Interviewer: The target is a Gp49-like phage-derived protein from Pseudomonadota.

Target sequence: MASHALQASLRAYRGDRPAGPAADVPFIRFAHHPYKILYNSANLPPKPVVFVGSALDALRGFPLPARREAGHQIDQVQRGLAPDDWKPMRTVGPGVREIRLRDASGAFRIIYVATFADAIYVLHCFRKQSARTCKADIELATRRYRALTIERKR

Starting minibinder: MAMSEQAEIIWLMQGGGEGAKEKVIEALEERIEETKEKEKEFIEEYLENEGSEEDLEKFLEIVEAFKKYIELLEKDLEEFKKL

Modelled complex:
Amino acid sequence: MASHALQASLRAYRGDRPAGPAADVPFIRFAHHPYKILYNSANLPPKPVVFVGSALDALRGFPLPARREAGHQIDQVQRGLAPDDWKPMRTVGPGVREIRLRDASGAFRIIYVATFADAIYVLHCFRKQSARTCKADIELATRRYRALTIERKR
Amino acid sequence: MAMSEQAEIIWLMQGGGEGAKEKVIEALEERIEETKEKEKEFIEEYLENEGSEEDLEKFLEIVEAFKKYIELLEKDLEEFKKL
Repeated sequence: MASHALQASLRAYRGDRPAGPAADVPFIRFAHHPYKILYNSANLPPKPVVFVGSALDALRGFPLPARREAGHQIDQVQRGLAPDDWKPMRTVGPGVREIRLRDASGAFRIIYVATFADAIYVLHCFRKQSARTCKADIELATRRYRALTIERKR
Repeated sequence: MAMSEQAEIIWLMQGGGEGAKEKVIEALEERIEETKEKEKEFIEEYLENEGSEEDLEKFLEIVEAFKKYIELLEKDLEEFKKL
């Protein structure tokens, strides 16, 4: 695997070299501070995004300004940041959130989960019709979340 | 669909419409180069700080995540150019 080859290359570069010219060795700090940047989300690559079922098709049905904003919000989540406007969706499942988008034509929602290590999963995208009319959308997201967790246990 | 959708977010950010193909290609290429540069800086920072053996496993996981993300972007770019 690529990680094993990189590991071997790093050992050859650092650990297996004779104590020769220091010019080839990275700078060594006198105090040997703990290396903590590994845990900062700004130093990680974005997580890949996965659209479950027809979620991408639904997103593509948003008006252009809402689609563009959705892209920016999902990109933030990929980078380990929270969306600008969101709420938890505990009825769908643990760690599930709803991104709230405002547009001149209406209110739009993106239901996603980002607590899995491998990717962000976008479960459903929809236009909110009224405060109490999202039941079918929540049920769809719930079914997709459950199917996702079953698939991942294999 | 799950593996090939990384370019989709970048496409959406560029407007998500028809006629934006060259802008999307440029943005994808820029994202790839930016991510490659971040990976290089991350590796150099680890080596400069004489990272501990305790951090090696996490370091390698993160480097692998960089490589996987870059590979996905490059694949999506290649496929997008064919459209």

Designer: Every structure and binding outcome here comes from computation, not measurement.

Interviewer: The first mutant combines E5->P, R31->I, Y46->E and D55->K. What do those binder residues touch, and what happens?

Designer: E5 lies against target F51 and hydrogen-bonds to its backbone, R31 forms a salt bridge with target D75, and Y46 and D55 meet target Y35 and L38, respectively. Predicted binding is reduced. The binder shifts, with P5 against target V49 and F51, E46 against L38 and K55 grazing Y39. I31 cannot form the salt bridge, which may contribute to the loss.

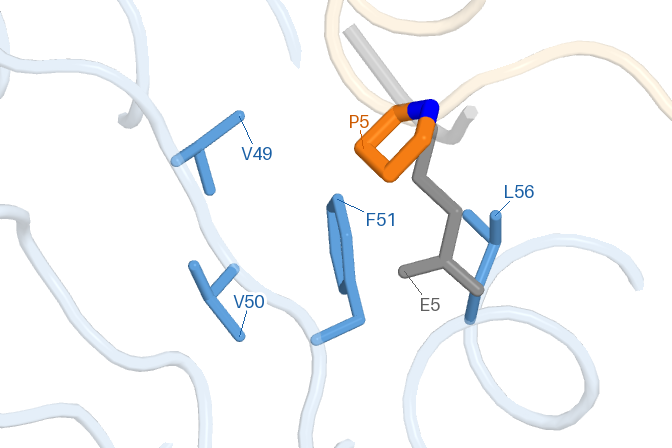
E5->P near target V49 and F51, with the old side chain gray, the new one orange and target residues blue. These views use one predicted model apiece and draw its polar contacts as dashes; some don't hold up in repeat predictions, and the text doesn't count them.

Interviewer: What about E5->P alone, replacing that hydrogen-bonding glutamate?

Designer: It is predicted to stabilize the complex, and this becomes the working design. P5 rests on target V49 and F51, and binder G15 gains a backbone hydrogen bond to target R68. Proline often fits near the start of a helix, and its ring probably suits this nonpolar patch.

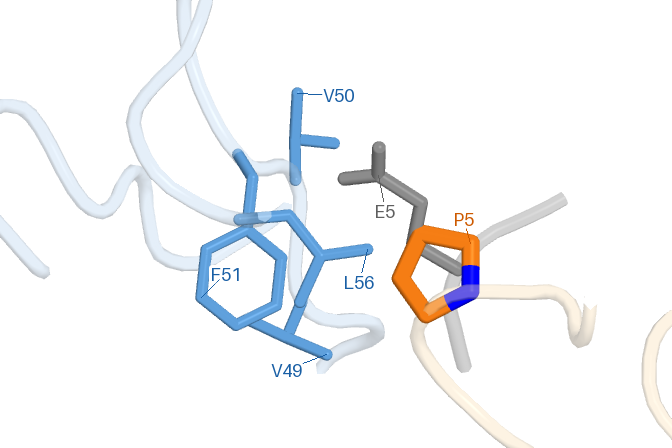
E5->P beside target V49, V50, F51 and L56.

Interviewer: How do E8->D, L12->I, G16->L and D55->E fare?

Designer: E8 touches target L56 and pairs with R60, L12 contacts target R67 and G71, G16 grazes target L64, and D55 meets target L38. These swaps reduce predicted binding. D8 keeps the salt bridge and I12 adds target L59, but the binder moves: P5 leaves target F51, and Q6 loses its hydrogen bond to target V49. The first helix may be less well seated.

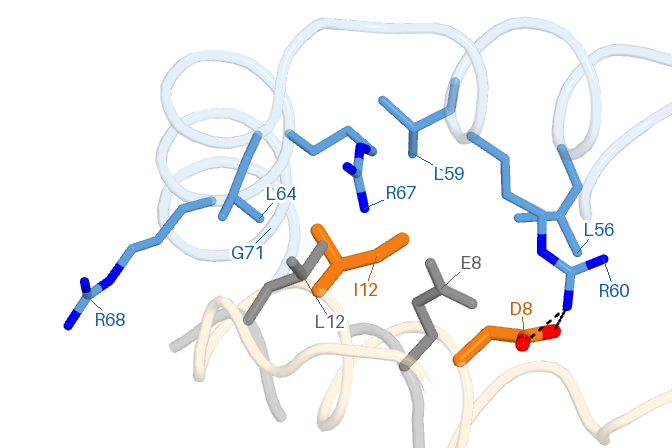
L12->I and E8->D among target L56, L59, R60 and R67.

Interviewer: And E8->K, M13->L, L60->I and E64->N?

Designer: E8 pairs with target R60, M13 covers target H72 and D75, and the other two have no steady partner. The mutant is predicted to destabilize the complex. I60 reaches target A2 and L6, but K8 retains only target L56, and L13 trades target D75 for G71. Those lost contacts could outweigh the gains.

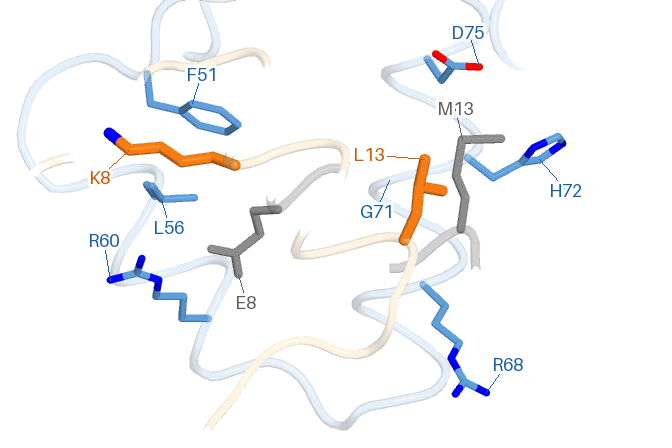
M13->L and E8->K near target L56, R60, H72 and D75.

Interviewer: What comes of M3->L, Y46->F, E50->D and K58->E?

Designer: M3 brushes target R60, Y46 touches target L38, E50 touches target F27, and K58 has no lasting contact. Predicted binding is reduced. E58 engages target Y35 and K36, but the other three lose contact as the binder shifts. No single swap can be blamed.

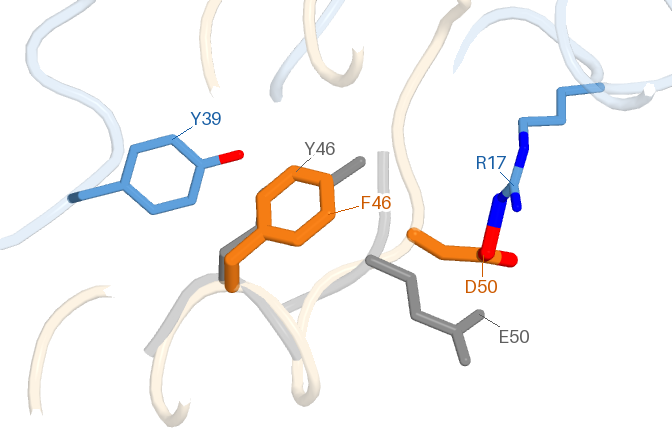
E50->D and Y46->F with target R17 and Y39.

Interviewer: Binder E45 leans on target I37. What does E45->D do?

Designer: Predicted binding is essentially unchanged, and the working design keeps E45. The shorter aspartate has no steady partner, suggesting that this contact matters little.

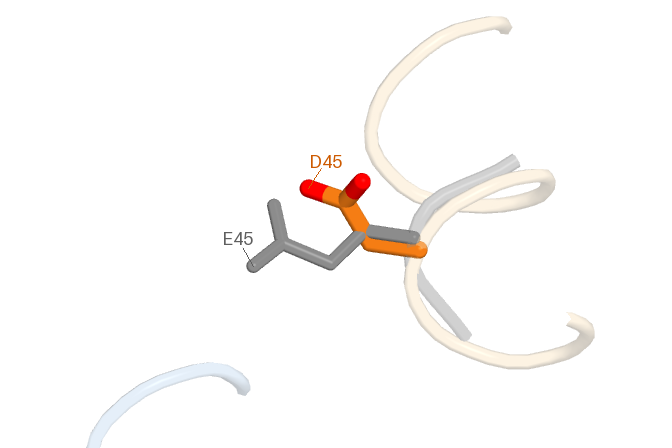
E45->D, with no target residue close enough to draw.

Interviewer: Take E8->R, I9->R, G15->D and G51->F.

Designer: E8 pairs with target R60, and I9 nestles among target F51, G71, I74 and D75. G15 bonds to target R68, while G51 has no partner. Predicted binding is sharply reduced, and no reliable bound arrangement emerges. Plausibly, R9 forces charge into a largely nonpolar site while R8 repels target R60.

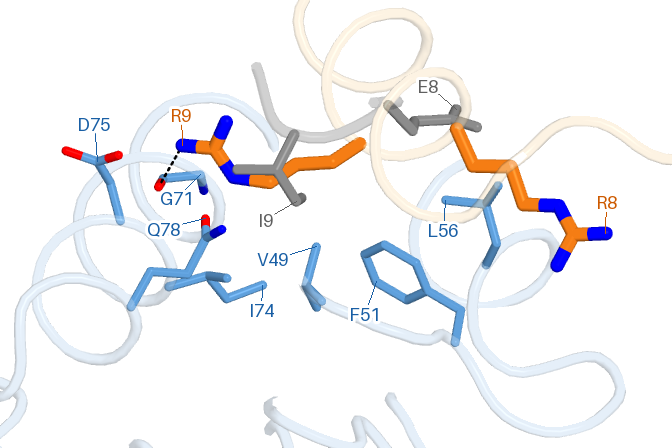
I9->R and E8->R near target F51, L56, I74 and D75.

Interviewer: And E8->I, I10->F, L12->W and K58->E?

Designer: E8 contacts target L56 and R60, L12 contacts target R67 and G71, and I10 and K58 touch nothing consistently. This set is predicted to stabilize the complex greatly and becomes the working design. W12 spreads across target L56, L59 and R67, I8 touches target L56, and F10 grazes target D75; E58 has no steady partner. Broader nonpolar packing probably outweighs the lost salt bridge and the hydrogen bonds lost at binder Q6 and G15, though no swap is isolated.

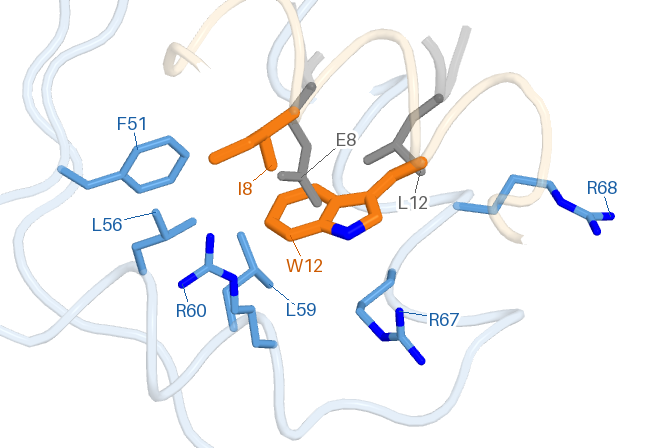
L12->W and E8->I among target L56, L59, R60 and R67.

Interviewer: What happens with M13->T, F42->W, N49->G and I62->F?

Designer: M13 spans target G71, H72 and D75, F42 meets target Y39, I62 meets target L44, and N49 is free. Predicted binding is greatly reduced. T13 loses target D75, W42 moves to target L38 and N43, and F62 to target L38 and P45. The larger rings may displace the binder, and glycine may weaken its second helix.

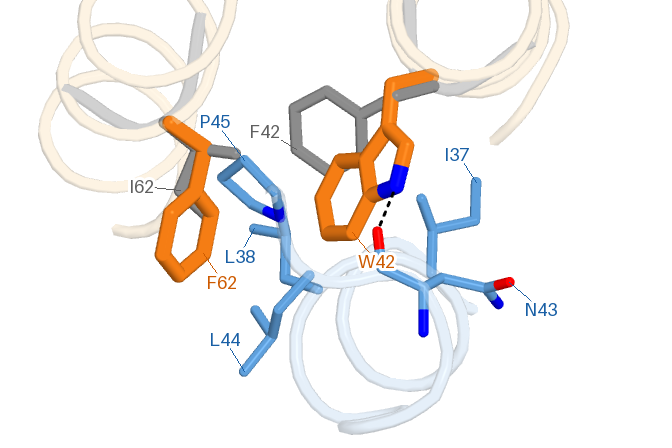
F42->W and I62->F near target L38, N43, L44 and P45.

Interviewer: How about W12->L, T35->V, K38->N and E45->A?

Designer: W12 covers target L56, L59 and R67, T35 and K38 lightly touch target P46 and A42, respectively, and E45 is now free. The combination is predicted to destabilize the complex strongly. L12 gains target G71 but loses L56, while V35 settles on target P46, and N38 and A45 make only glancing contacts. That fits a role for the large tryptophan ring, although the swap at 38 could also be responsible.

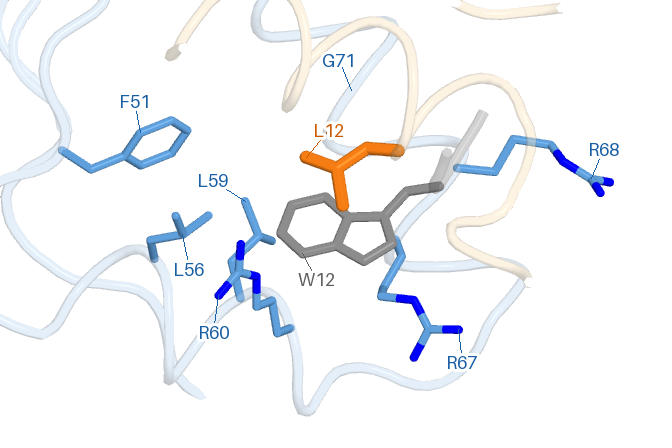
W12->L beside target L56, L59, R67 and G71.

Interviewer: Binder K38 only skims target A42. What does K38->Q do alone?

Designer: It sharply reduces predicted binding. Q38 finds no steady partner and the binder shifts. Losing so faint a contact does not explain so large an effect.

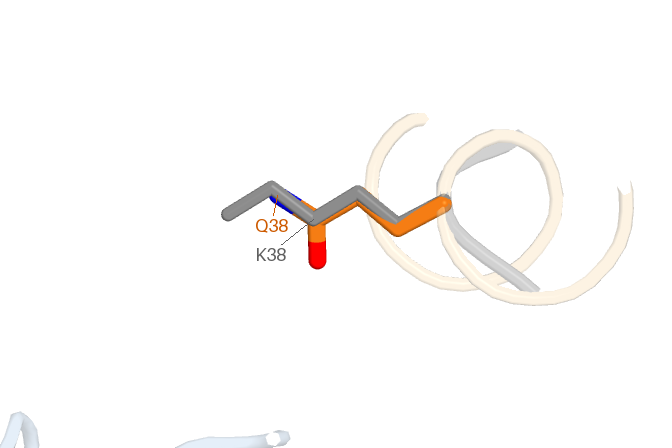
K38->Q, with no target residue near enough to show.

Interviewer: Next are R31->E, E45->R, E58->K and Y69->F.

Designer: R31 pairs with target D75 near R79, Y69 lies along target P46, K47 and P48, and neither glutamate has a steady contact. Predicted binding is greatly reduced, with no dependable placement of the binder. Repulsion between E31 and target D75 is one possible cause.

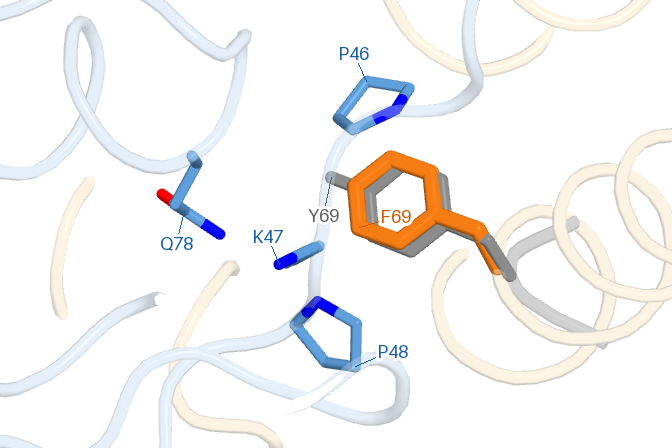
Y69->F overlaid on the earlier arrangement, near target P46, K47 and P48.

Interviewer: And R31->I by itself, replacing the partner of target D75?

Designer: That is predicted to destabilize the complex severely, again leaving the binder's position uncertain. This isolates R31 as important, probably for its salt bridge, despite the positive target R79 nearby.

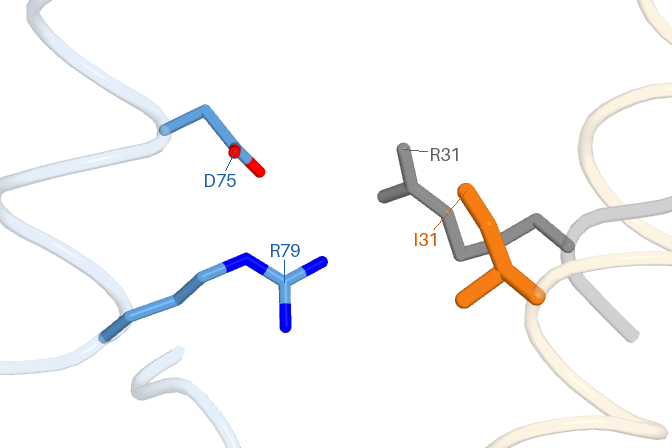
R31->I beside target D75 and R79.

Interviewer: Binder T35 just reaches target P46. What about T35->Y?

Designer: Predicted binding is reduced. Y35 lies against target P45 and P46, but binder Y69 and L72 both leave target P48. The added bulk seems to gain one contact at the expense of others.

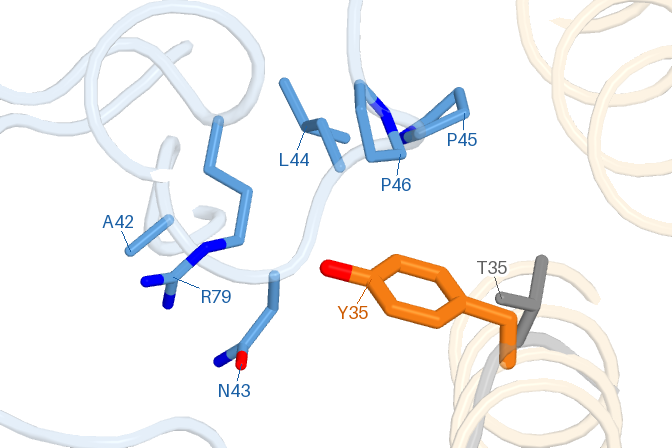
T35->Y near target L44, P45 and P46.

Interviewer: What follows from A2->I, A7->V, E30->K and Y46->F?

Designer: Of these, only Y46 touches the target, faintly, at Y39. Predicted binding is improved, and all four enter the working design. F46 grazes target L10, the others still have no steady contact, and binder R31 now rests against target R79. The contacts do not clearly explain the gain.

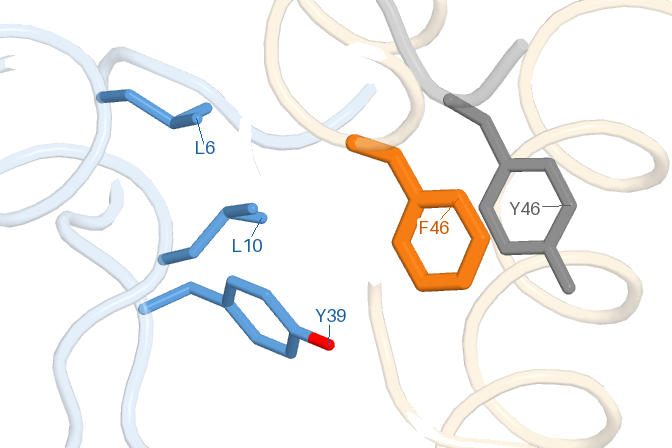
Y46->F with target L6, L10 and Y39.

Interviewer: And F10->V, E45->D, E54->P and E58->D?

Designer: F10 brushes target D75, E58 now lies against target Y35 and Y39, and E45 and E54 are free. The mutant is predicted to destabilize the complex greatly. V10 and D58 lose their contacts, and P54 skims target L10. The shorter side chains may fall out of reach, and proline may disturb the third helix.

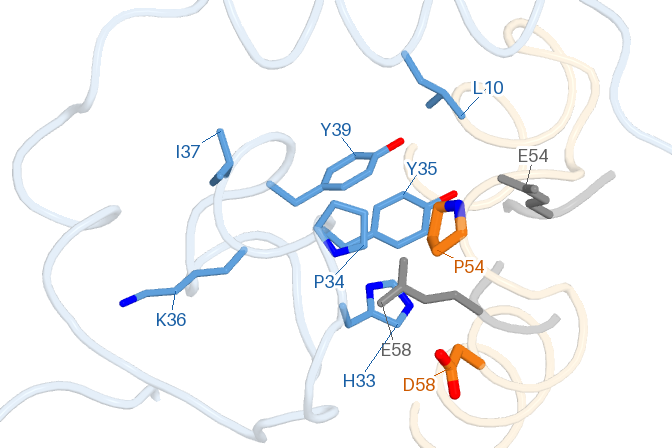
E58->D and E54->P near target L10, Y35 and Y39.

Interviewer: How do P5->Y, E48->L, E54->Y and F66->E turn out?

Designer: P5 sits on target F51 and F66 on target L44 and P45, while both glutamates lack partners. Predicted binding is steeply reduced, and the model settles on no clear arrangement. Charge at 66 probably suits that nonpolar patch poorly, and Y5 may be too bulky.

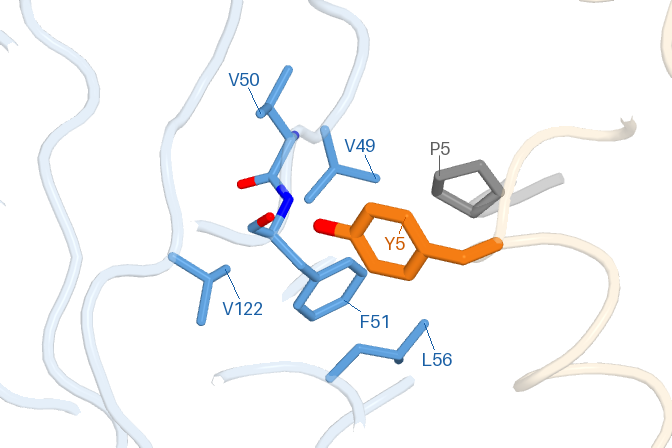
P5->Y overlaid on the earlier arrangement, near target V49, F51 and L56.

Interviewer: Binder K38 now hydrogen-bonds to the backbone of target A42. What does K38->M do?

Designer: It leaves predicted binding about the same, so K38 stays. M38 lightly touches target A42, L44 and P46. Since glutamine fares much worse in an earlier working design, a long nonpolar stretch, which lysine and methionine share, may matter more than charge.

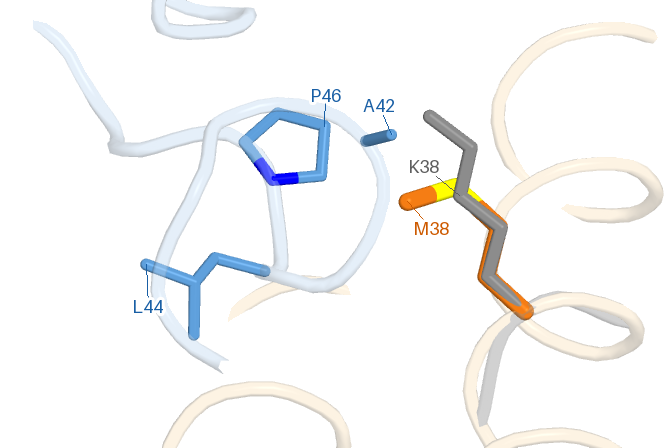
K38->M beside target A42, L44 and P46.

Interviewer: Which design is best overall?

Designer: The one carrying A2->I, E5->P, A7->V, E8->I, I10->F, L12->W, E30->K, Y46->F and K58->E. Its predicted binding is greatly improved over the start, and its interface is modelled with confidence.

Final sequence: MIMSPQVIIFWWMQGGGEGAKEKVIEALEKRIEETKEKEKEFIEEFLENEGSEEDLEEFLEIVEAFKKYIELLEKDLEEFKKL

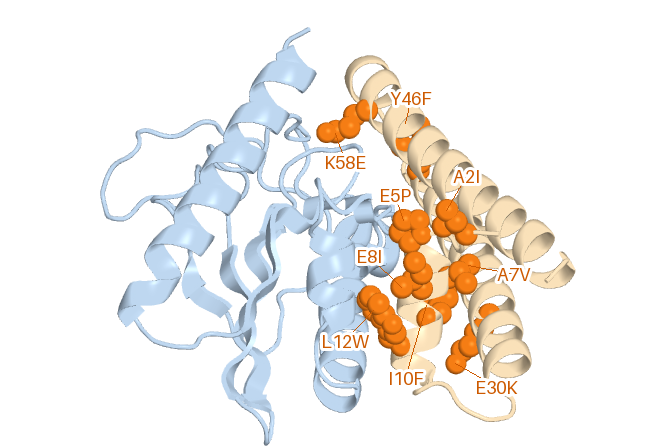
The final complex, with the target pale blue, the binder pale orange and side chains that differ from the start as orange spheres.

Interviewer: So what does this target want from a binder?

Designer: The predictions favor a nonpolar face on the first helix: P5 and I9 against target F51, I8 and a large aromatic W12 around target L56 and L59, and M13 across target G71, H72 and D75. On the second helix, they favor arginine at 31 opposite target D75, and lysine or methionine at 38 near target A42. On the third, E58 meets target Y35 and Y39, while nonpolar and aromatic I62, F66, Y69 and L72 follow the target loop from L44 to P48. Single swaps support the choices at 5, 31 and 38; the rest rely on grouped swaps or modelled contacts.

The predictions argue against removing R31, or placing glutamine at 38 or tyrosine at 35. Less certainly, they disfavor charge at 9 or 66, smaller side chains at 12, 13 or 58, and extra bulk at 42 or 62.